Client: Which surface of the target does this nanobody cover?

Consultant: It covers a patch of strands and loops, with a short helical stretch, on an RlpA-like double-psi beta-barrel domain-containing protein from Agaricales. Every structure and verdict on binding here comes from computation rather than measurement.

Client: These are the sequences, each numbered straight along its chain, with no antibody scheme.

Target: MPLSFSQEFSATWYTPNGGLGACGAPLQNIEHVVALSSDQYAEGSSCGRRVRVDYKENFVVATVGDLCPGCGPNGLDLTSSAFEKLASLDDGRILVAWHYE

Starting nanobody: EVQLVESGGGVVQPGGSLRLSCVASRITVSISQMAWYRQTPGNQRDWLATINYNGSTRYADSVKGRFTVSRDNAKNTVYLQMNSLRPEDTALYYCRDHFGDYWGQGTLVTVSS

The two are predicted to dock like this:
Amino acid sequence: MPLSFSQEFSATWYTPNGGLGACGAPLQNIEHVVALSSDQYAEGSSCGRRVRVDYKENFVVATVGDLCPGCGPNGLDLTSSAFEKLASLDDGRILVAWHYE
Amino acid sequence: EVQLVESGGGVVQPGGSLRLSCVASRITVSISQMAWYRQTPGNQRDWLATINYNGSTRYADSVKGRFTVSRDNAKNTVYLQMNSLRPEDTALYYCRDHFGDYWGQGTLVTVSS
Repeated sequence: MPLSFSQEFSATWYTPNGGLGACGAPLQNIEHVVALSSDQYAEGSSCGRRVRVDYKENFVVATVGDLCPGCGPNGLDLTSSAFEKLASLDDGRILVAWHYE
Repeated sequence: EVQLVESGGGVVQPGGSLRLSCVASRITVSISQMAWYRQTPGNQRDWLATINYNGSTRYADSVKGRFTVSRDNAKNTVYLQMNSLRPEDTALYYCRDHFGDYWGQGTLVTVSS
């Protein structure tokens, strides 16, 4: 179930560097892709879904392409290109609202 | 409770090397996103390096080529190898778990002649 509450969750960024994502496709840093926590990844059933992520006045839409095994519930790990739409990479970790589209 | 304990700081001459360690408890570094930061008095903590659960590493431009982040999953420990140290590298160095937003206490590195 998408989160419809005004809760905020951790968002971090990473660089897949062409590595194979858990959804089975190679992932490039310039793609807007999200790695989901295990609970949201749901053993791959979320693969290919789109996620809207909101931070302050900024947003990005990213495609589920990977698993973040340590993210904790509802945590997101975004490709660097997607995270940069929200905040400086130097922040490392921000608190966001998000939902499936 | 989660603890991150940094060690390995000390005094070193310019051009020298140090290896910092961060021992984690109550989190598993192999599935986390672990990072190193540093802070000088009166300034924000500056991000330096990250090692991600997928094994990829990334570095701030100011340290790229000189610093290397690595981990030993069996020891639940993250390392920062610092080479070619400069006086501007003098700072308090912190380990951070990005997912839980936990920080260690820091270990002091002083680079001076």

In round one, S56G removes a binder CDR2 side chain that only grazes target T15 and N17. What happens?

Consultant: The substitution is predicted to be harmful, so the start remains the working design, the best so far. Glycine keeps no steady contact with the target, and its flexibility may loosen the loop.

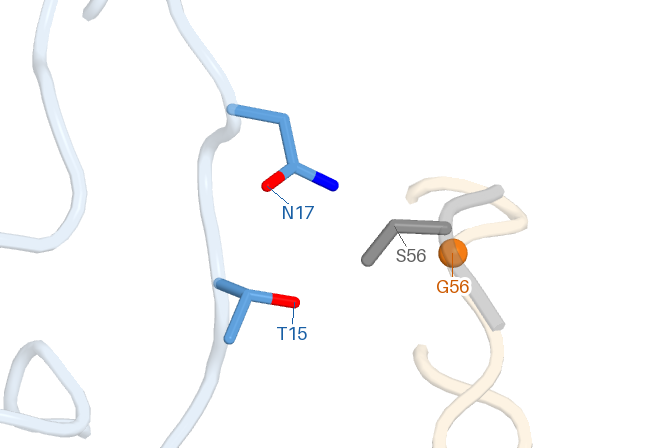
Binder S56G is shown with the old side chain in gray, the new residue in orange, and target T15 and N17 in blue. Only one of the repeated predictions is pictured each time, with dashes for its possible hydrogen bonds; a bond that most other predictions lack is treated as absent in the text.

Client: Binder R58, in CDR2, rests against target W13 and hydrogen-bonds to its backbone. What does R58F do?

Consultant: It is predicted to be very harmful, leaving no reliable binding pose. Phenylalanine cannot donate that hydrogen bond, and its rigid ring may fit poorly where arginine can bend.

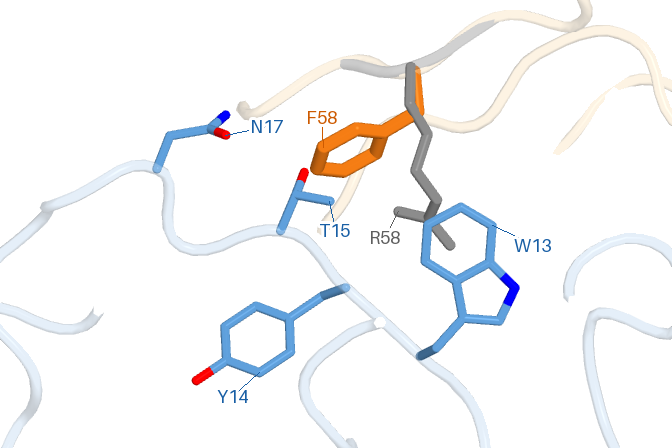
Binder R58F is laid onto the earlier pose beside target W13, Y14 and T15.

Client: And R58Y, replacing the same arginine against target W13?

Consultant: This too is predicted to be severely harmful, with the nanobody's placement uncertain. A hydroxyl apparently cannot make a ring acceptable here.

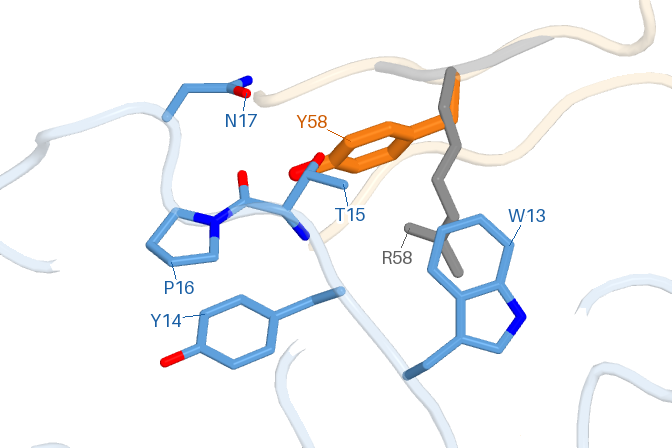
Binder R58Y is overlaid on the earlier pose near target W13 through N17.

Client: R58E reverses the charge of that neighbour of target W13. How does it fare?

Consultant: Glutamate is predicted to be very harmful, and no dependable complex emerges. It cannot donate a hydrogen bond as arginine does, and its charge may sit badly near backbone oxygens.

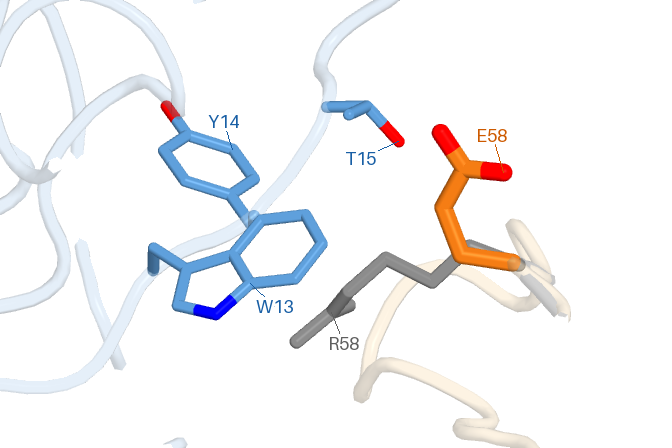
Binder R58E is placed on the earlier pose with target W13, Y14 and T15.

Client: Binder R96, in CDR3, lies near another positive charge, target R93. What about R96L?

Consultant: Leucine is predicted to be strongly harmful. The pose becomes uncertain, which the contacts do not explain, since removing a like charge ought to ease repulsion. The arginine may help shape CDR3.

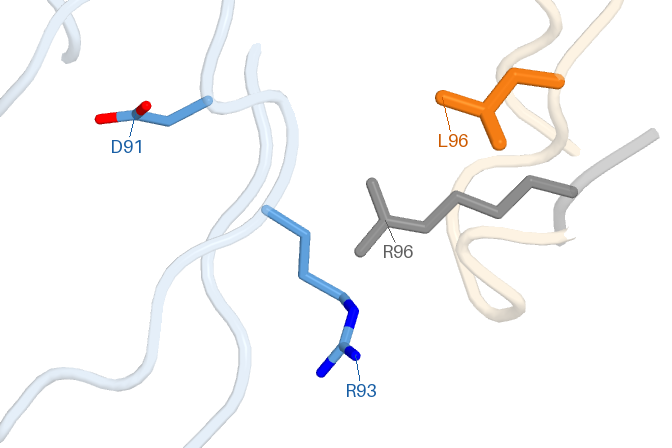
Binder R96L appears with target D91 and R93.

Client: Binder Q33, in CDR1, hydrogen-bonds to target D77 and the backbone of target W13. How does Q33F compare?

Consultant: It is predicted to be very harmful, with no convincing placement. Glutamine's amide links separate parts of the target, whereas a bulky nonpolar ring probably leaves those polar groups without a partner.

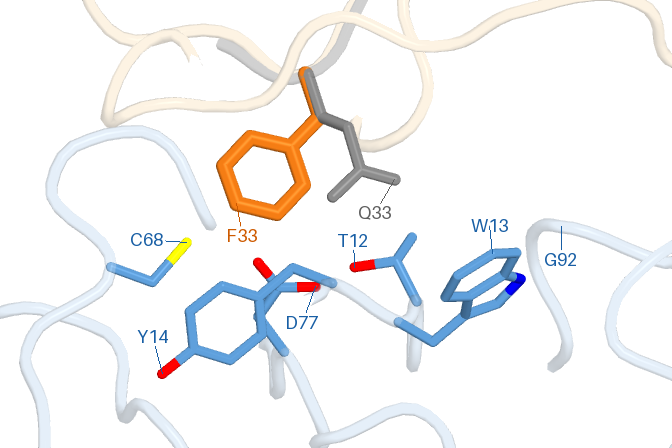
Binder Q33F is laid onto the earlier pose among target T12, W13, Y14 and D77.

Client: Binder Y53, in CDR2, lies against target C68, P69 and D77, and hydrogen-bonds to that aspartate. What comes of Y53R?

Consultant: The change is predicted to be severely harmful, and the binding geometry is unresolved. Arginine could pair with an aspartate, but it presumably cannot replace the ring's fit against the cysteine and proline.

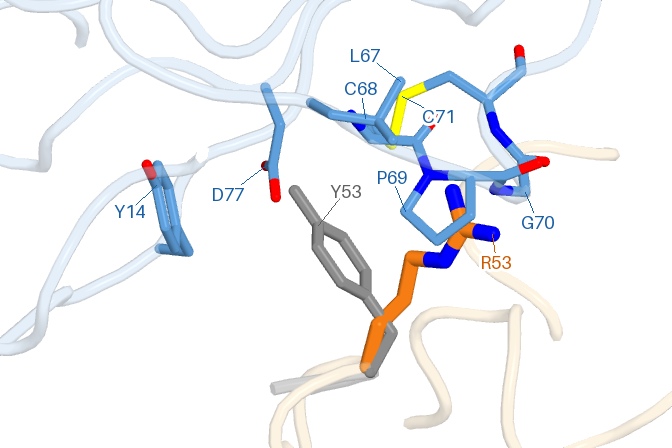
Binder Y53R is overlaid on the earlier pose near target C68, P69 and D77.

Client: Binder N54, also in CDR2, only brushes target Y14, T15 and P16. What does N54R bring?

Consultant: Arginine here is predicted to be very harmful, giving no trustworthy pose. Such faint contacts do not account for this, though a long, charged side chain may be hard to accommodate.

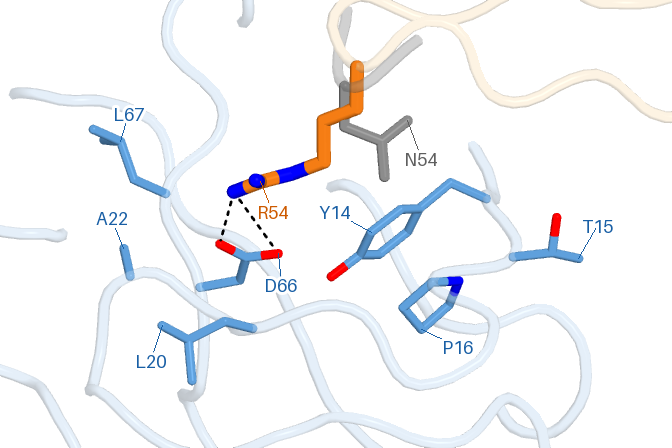
Binder N54R is shown with target Y14, T15, P16 and D66.

Client: Binder D101, in CDR3, sits against target R93 and forms a salt bridge with it. What about D101E?

Consultant: Although it keeps the charge, it is predicted to be strongly harmful. The nanobody has no settled placement, suggesting that the salt bridge or the loop's shape depends on aspartate's shorter reach.

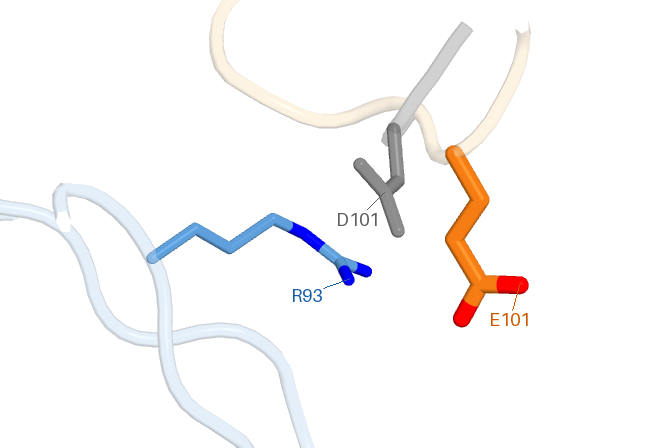
Binder D101E is placed on the earlier pose beside target R93.

Client: Y53I replaces the binder tyrosine that meets target C68, P69 and D77. What is the verdict?

Consultant: Isoleucine is predicted to be very harmful, with no reliable complex. Hydrophobicity alone seems insufficient, as this branched side chain offers neither a flat face nor a hydrogen-bond donor.

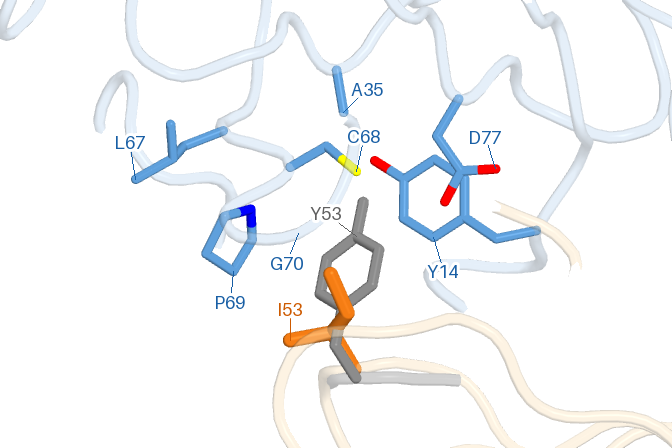
Binder Y53I is laid onto the earlier pose near target C68, P69 and D77.

Client: R58A shortens the binder arginine that leans on target W13 and bonds to its backbone. What follows?

Consultant: This substitution is predicted to be helpful and enters the working design. Alanine still touches target W13 without the hydrogen bond, and binder R96 is no longer close to target R93. A methyl group may let the surfaces meet without the cost of immobilising a long side chain. The lost bond alone therefore cannot explain the earlier results here.

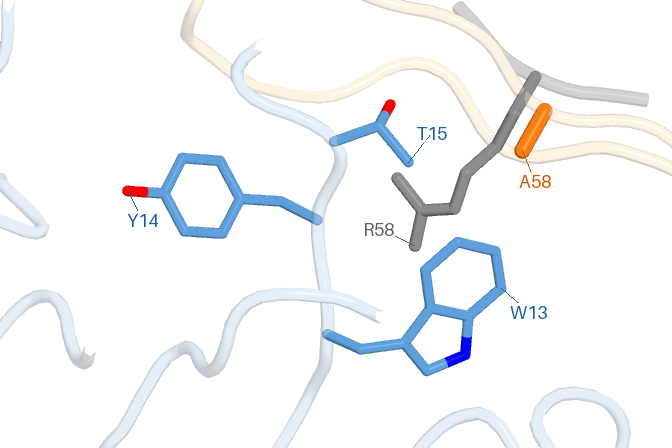
Binder R58A appears beside target W13, Y14 and T15.

Client: With A58 in place, binder S56 hydrogen-bonds to the backbone of target T15. What does S56G do in this round?

Consultant: Now it is predicted to be helpful, so the working design carries both R58A and S56G. Glycine makes no lasting target contact, binder N52 eases off target Y14, and binder R96 is again near target R93. These changes do not explain the gain. Perhaps a freer backbone is useful only once the nearby arginine is gone.

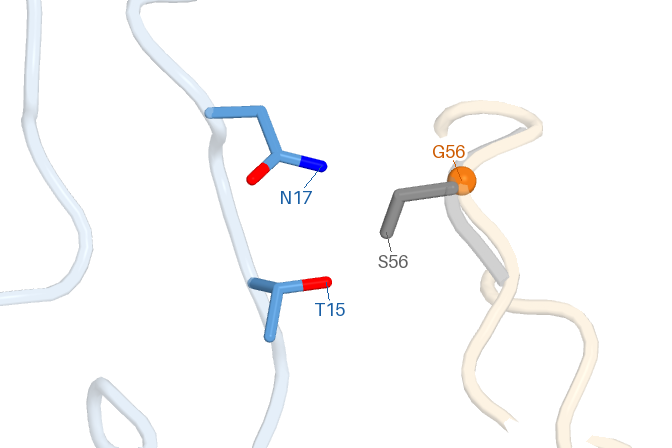
Binder S56G is shown with target T15 and N17.

Client: Binder Y53 still lies on target C68 and P69 and bonds to target D77. How does Y53W fare?

Consultant: Tryptophan is predicted to be harmless, leaving things about level, and the working design keeps tyrosine. The new ring contacts target Y14, L67, C68 and P69 and retains the bond to D77. Elsewhere, binder N52 meets target Y14 and binder F99 meets target D77, while binder H98 leaves target T12 and binder R96 parts from target R93. An aromatic ring with a donor seems to be what matters.

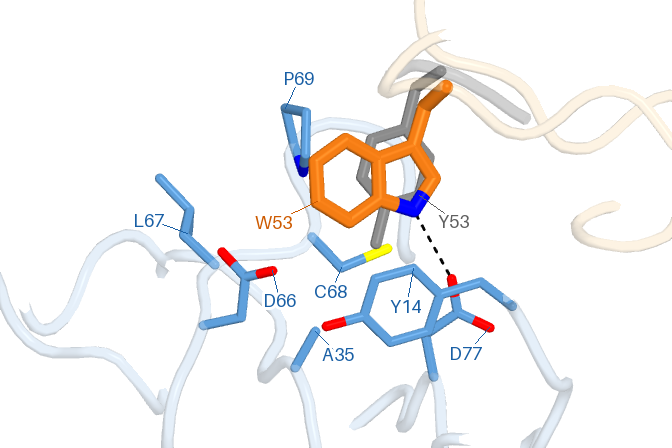
Binder Y53W is shown among target Y14, L67, C68, P69 and D77.

Client: Binder A58 rests on target W13. What happens with A58L?

Consultant: Leucine is predicted to be very harmful, and the pose is in doubt. Size alone cannot be the rule, since arginine is tolerated. Branched or ring-shaped bulk may crowd a spot that a slender chain can bend away from.

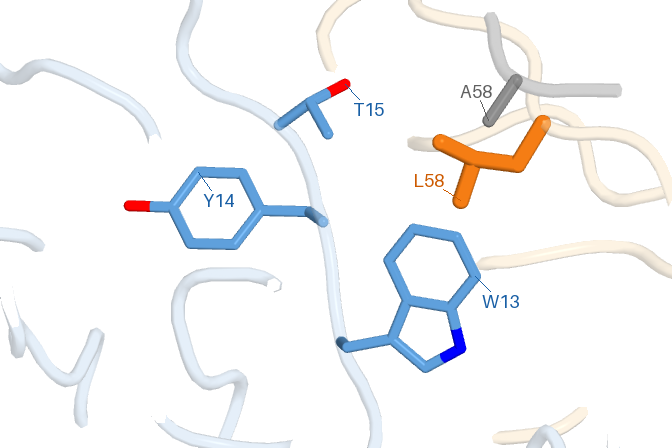
Binder A58L appears with target W13, Y14 and T15.

Client: And Y53G, at the binder tyrosine facing target C68, P69 and D77?

Consultant: It is predicted to be severely harmful, with no credible placement. Glycine gives up both ring and hydroxyl, probably leaving a gap in the interface.

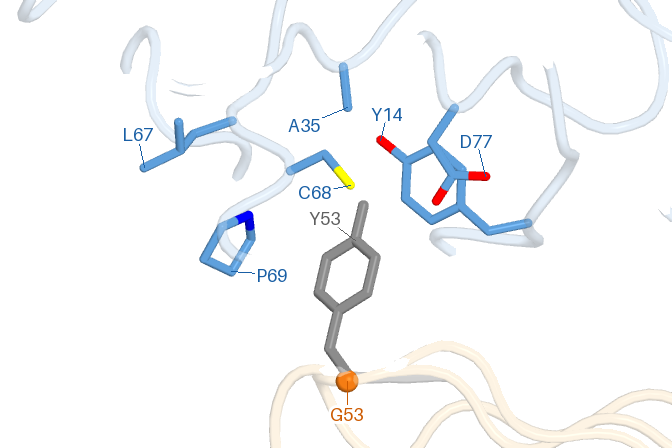
Binder Y53G is overlaid on the earlier pose near target C68, P69 and D77.

Client: Binder N52, in CDR2, now only skims target Y14 and D77. What does N52F do?

Consultant: Phenylalanine is predicted to be strongly harmful. The nanobody takes a different pose, with the ring against target L20. The original arrangement may have no room for it, so a new contact need not mean a better interface.

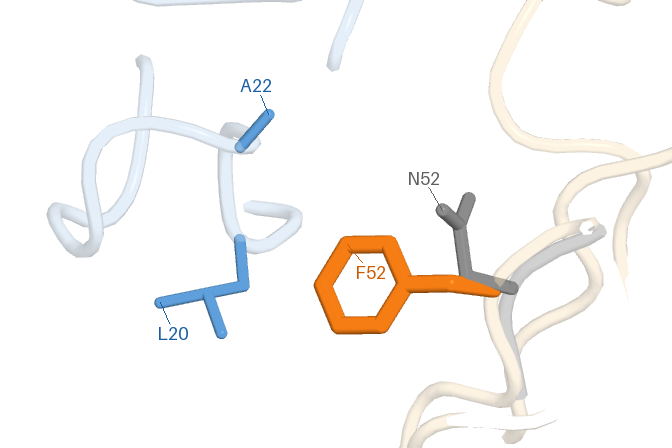
Binder N52F is shown with target L20 and A22, with the old binder laid onto the new pose.

Client: Binder N54 makes only glancing contact with target Y14. What about N54H?

Consultant: Histidine is predicted to be harmless, with essentially no change overall, and is not carried forward. It lies against target Y14 and hydrogen-bonds to target D66. Binder W47 gains a backbone hydrogen bond with target D90, and binder F99 reaches target D77. Binder R96 moves away from target R93, but binder D46 nears the like-charged target D90. Gains and costs may cancel, and the compact ring seems easier to house than arginine.

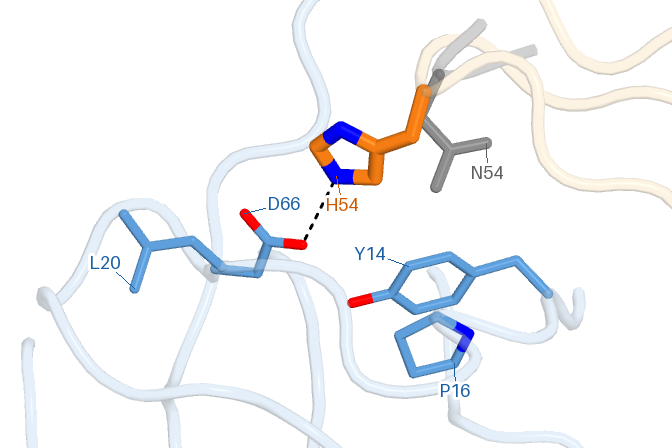
Binder N54H appears with target Y14, P16, L20 and D66.

Client: In the working design, binder R96 sits close to target R93. What does reversing its charge with R96E do?

Consultant: The reversal is predicted to be very harmful, leaving no dependable pose. Simple charge pairing does not explain it. Together with the leucine result, it suggests that this arginine has a structural role in the binder.

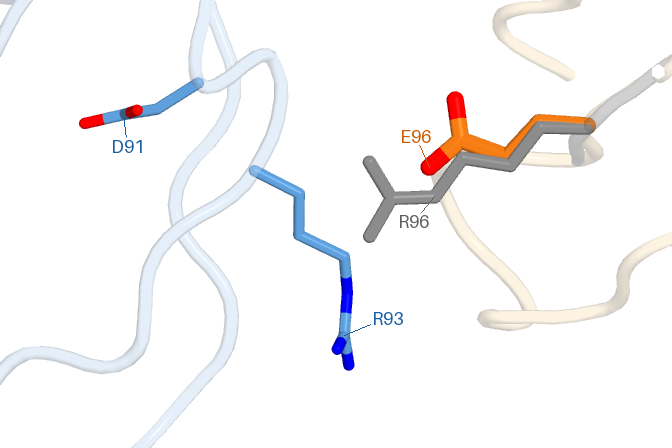
Binder R96E is laid onto the earlier pose near target D91 and R93.

Client: Which design comes out best overall?

Consultant: The one carrying R58A and S56G, which is predicted to be far better than the start and has a confidently modelled interface.

Its sequence is: EVQLVESGGGVVQPGGSLRLSCVASRITVSISQMAWYRQTPGNQRDWLATINYNGGTAYADSVKGRFTVSRDNAKNTVYLQMNSLRPEDTALYYCRDHFGDYWGQGTLVTVSS

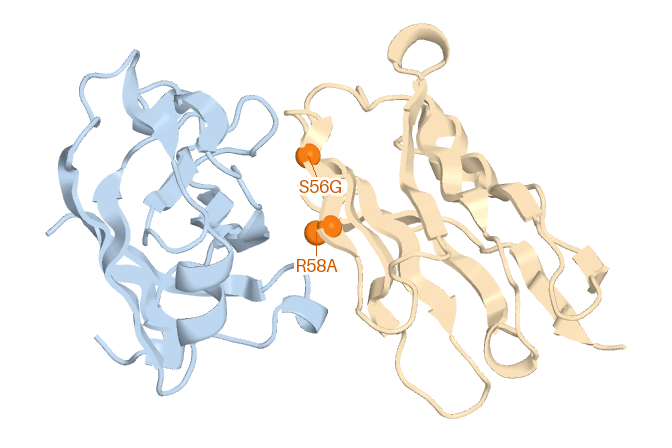
The whole final complex shows the target in pale blue and the binder in pale orange, with S56G and R58A as orange spheres.

Client: What does this target want from a binder?

Consultant: The predictions favor an aromatic hydrogen-bond donor, tyrosine or tryptophan, at binder position 53, covering target C68 and P69 and bonding to target D77. They favor glutamine at binder 33, linking that aspartate to the backbone of target W13, and the short aspartate at binder 101 against target R93. Alanine suits binder 58 beside target W13, and glycine at binder 56 helps with that alanine present.

The modelled interface also rests on positions never varied here. Binder I31 pairs backbones with target G70, and the binder's framework W47 covers target W13 and D90. In CDR3, binder H98 meets target T12, G92 and R93, while binder F99 lies on target T12, C68, G70 and C71.

The predictions disfavor rings, leucine or glutamate at binder 58, phenylalanine at 33 or 52, arginine at 54, glutamate at 101, and losing the ring at 53. They also favor keeping binder R96, despite the like charge nearby.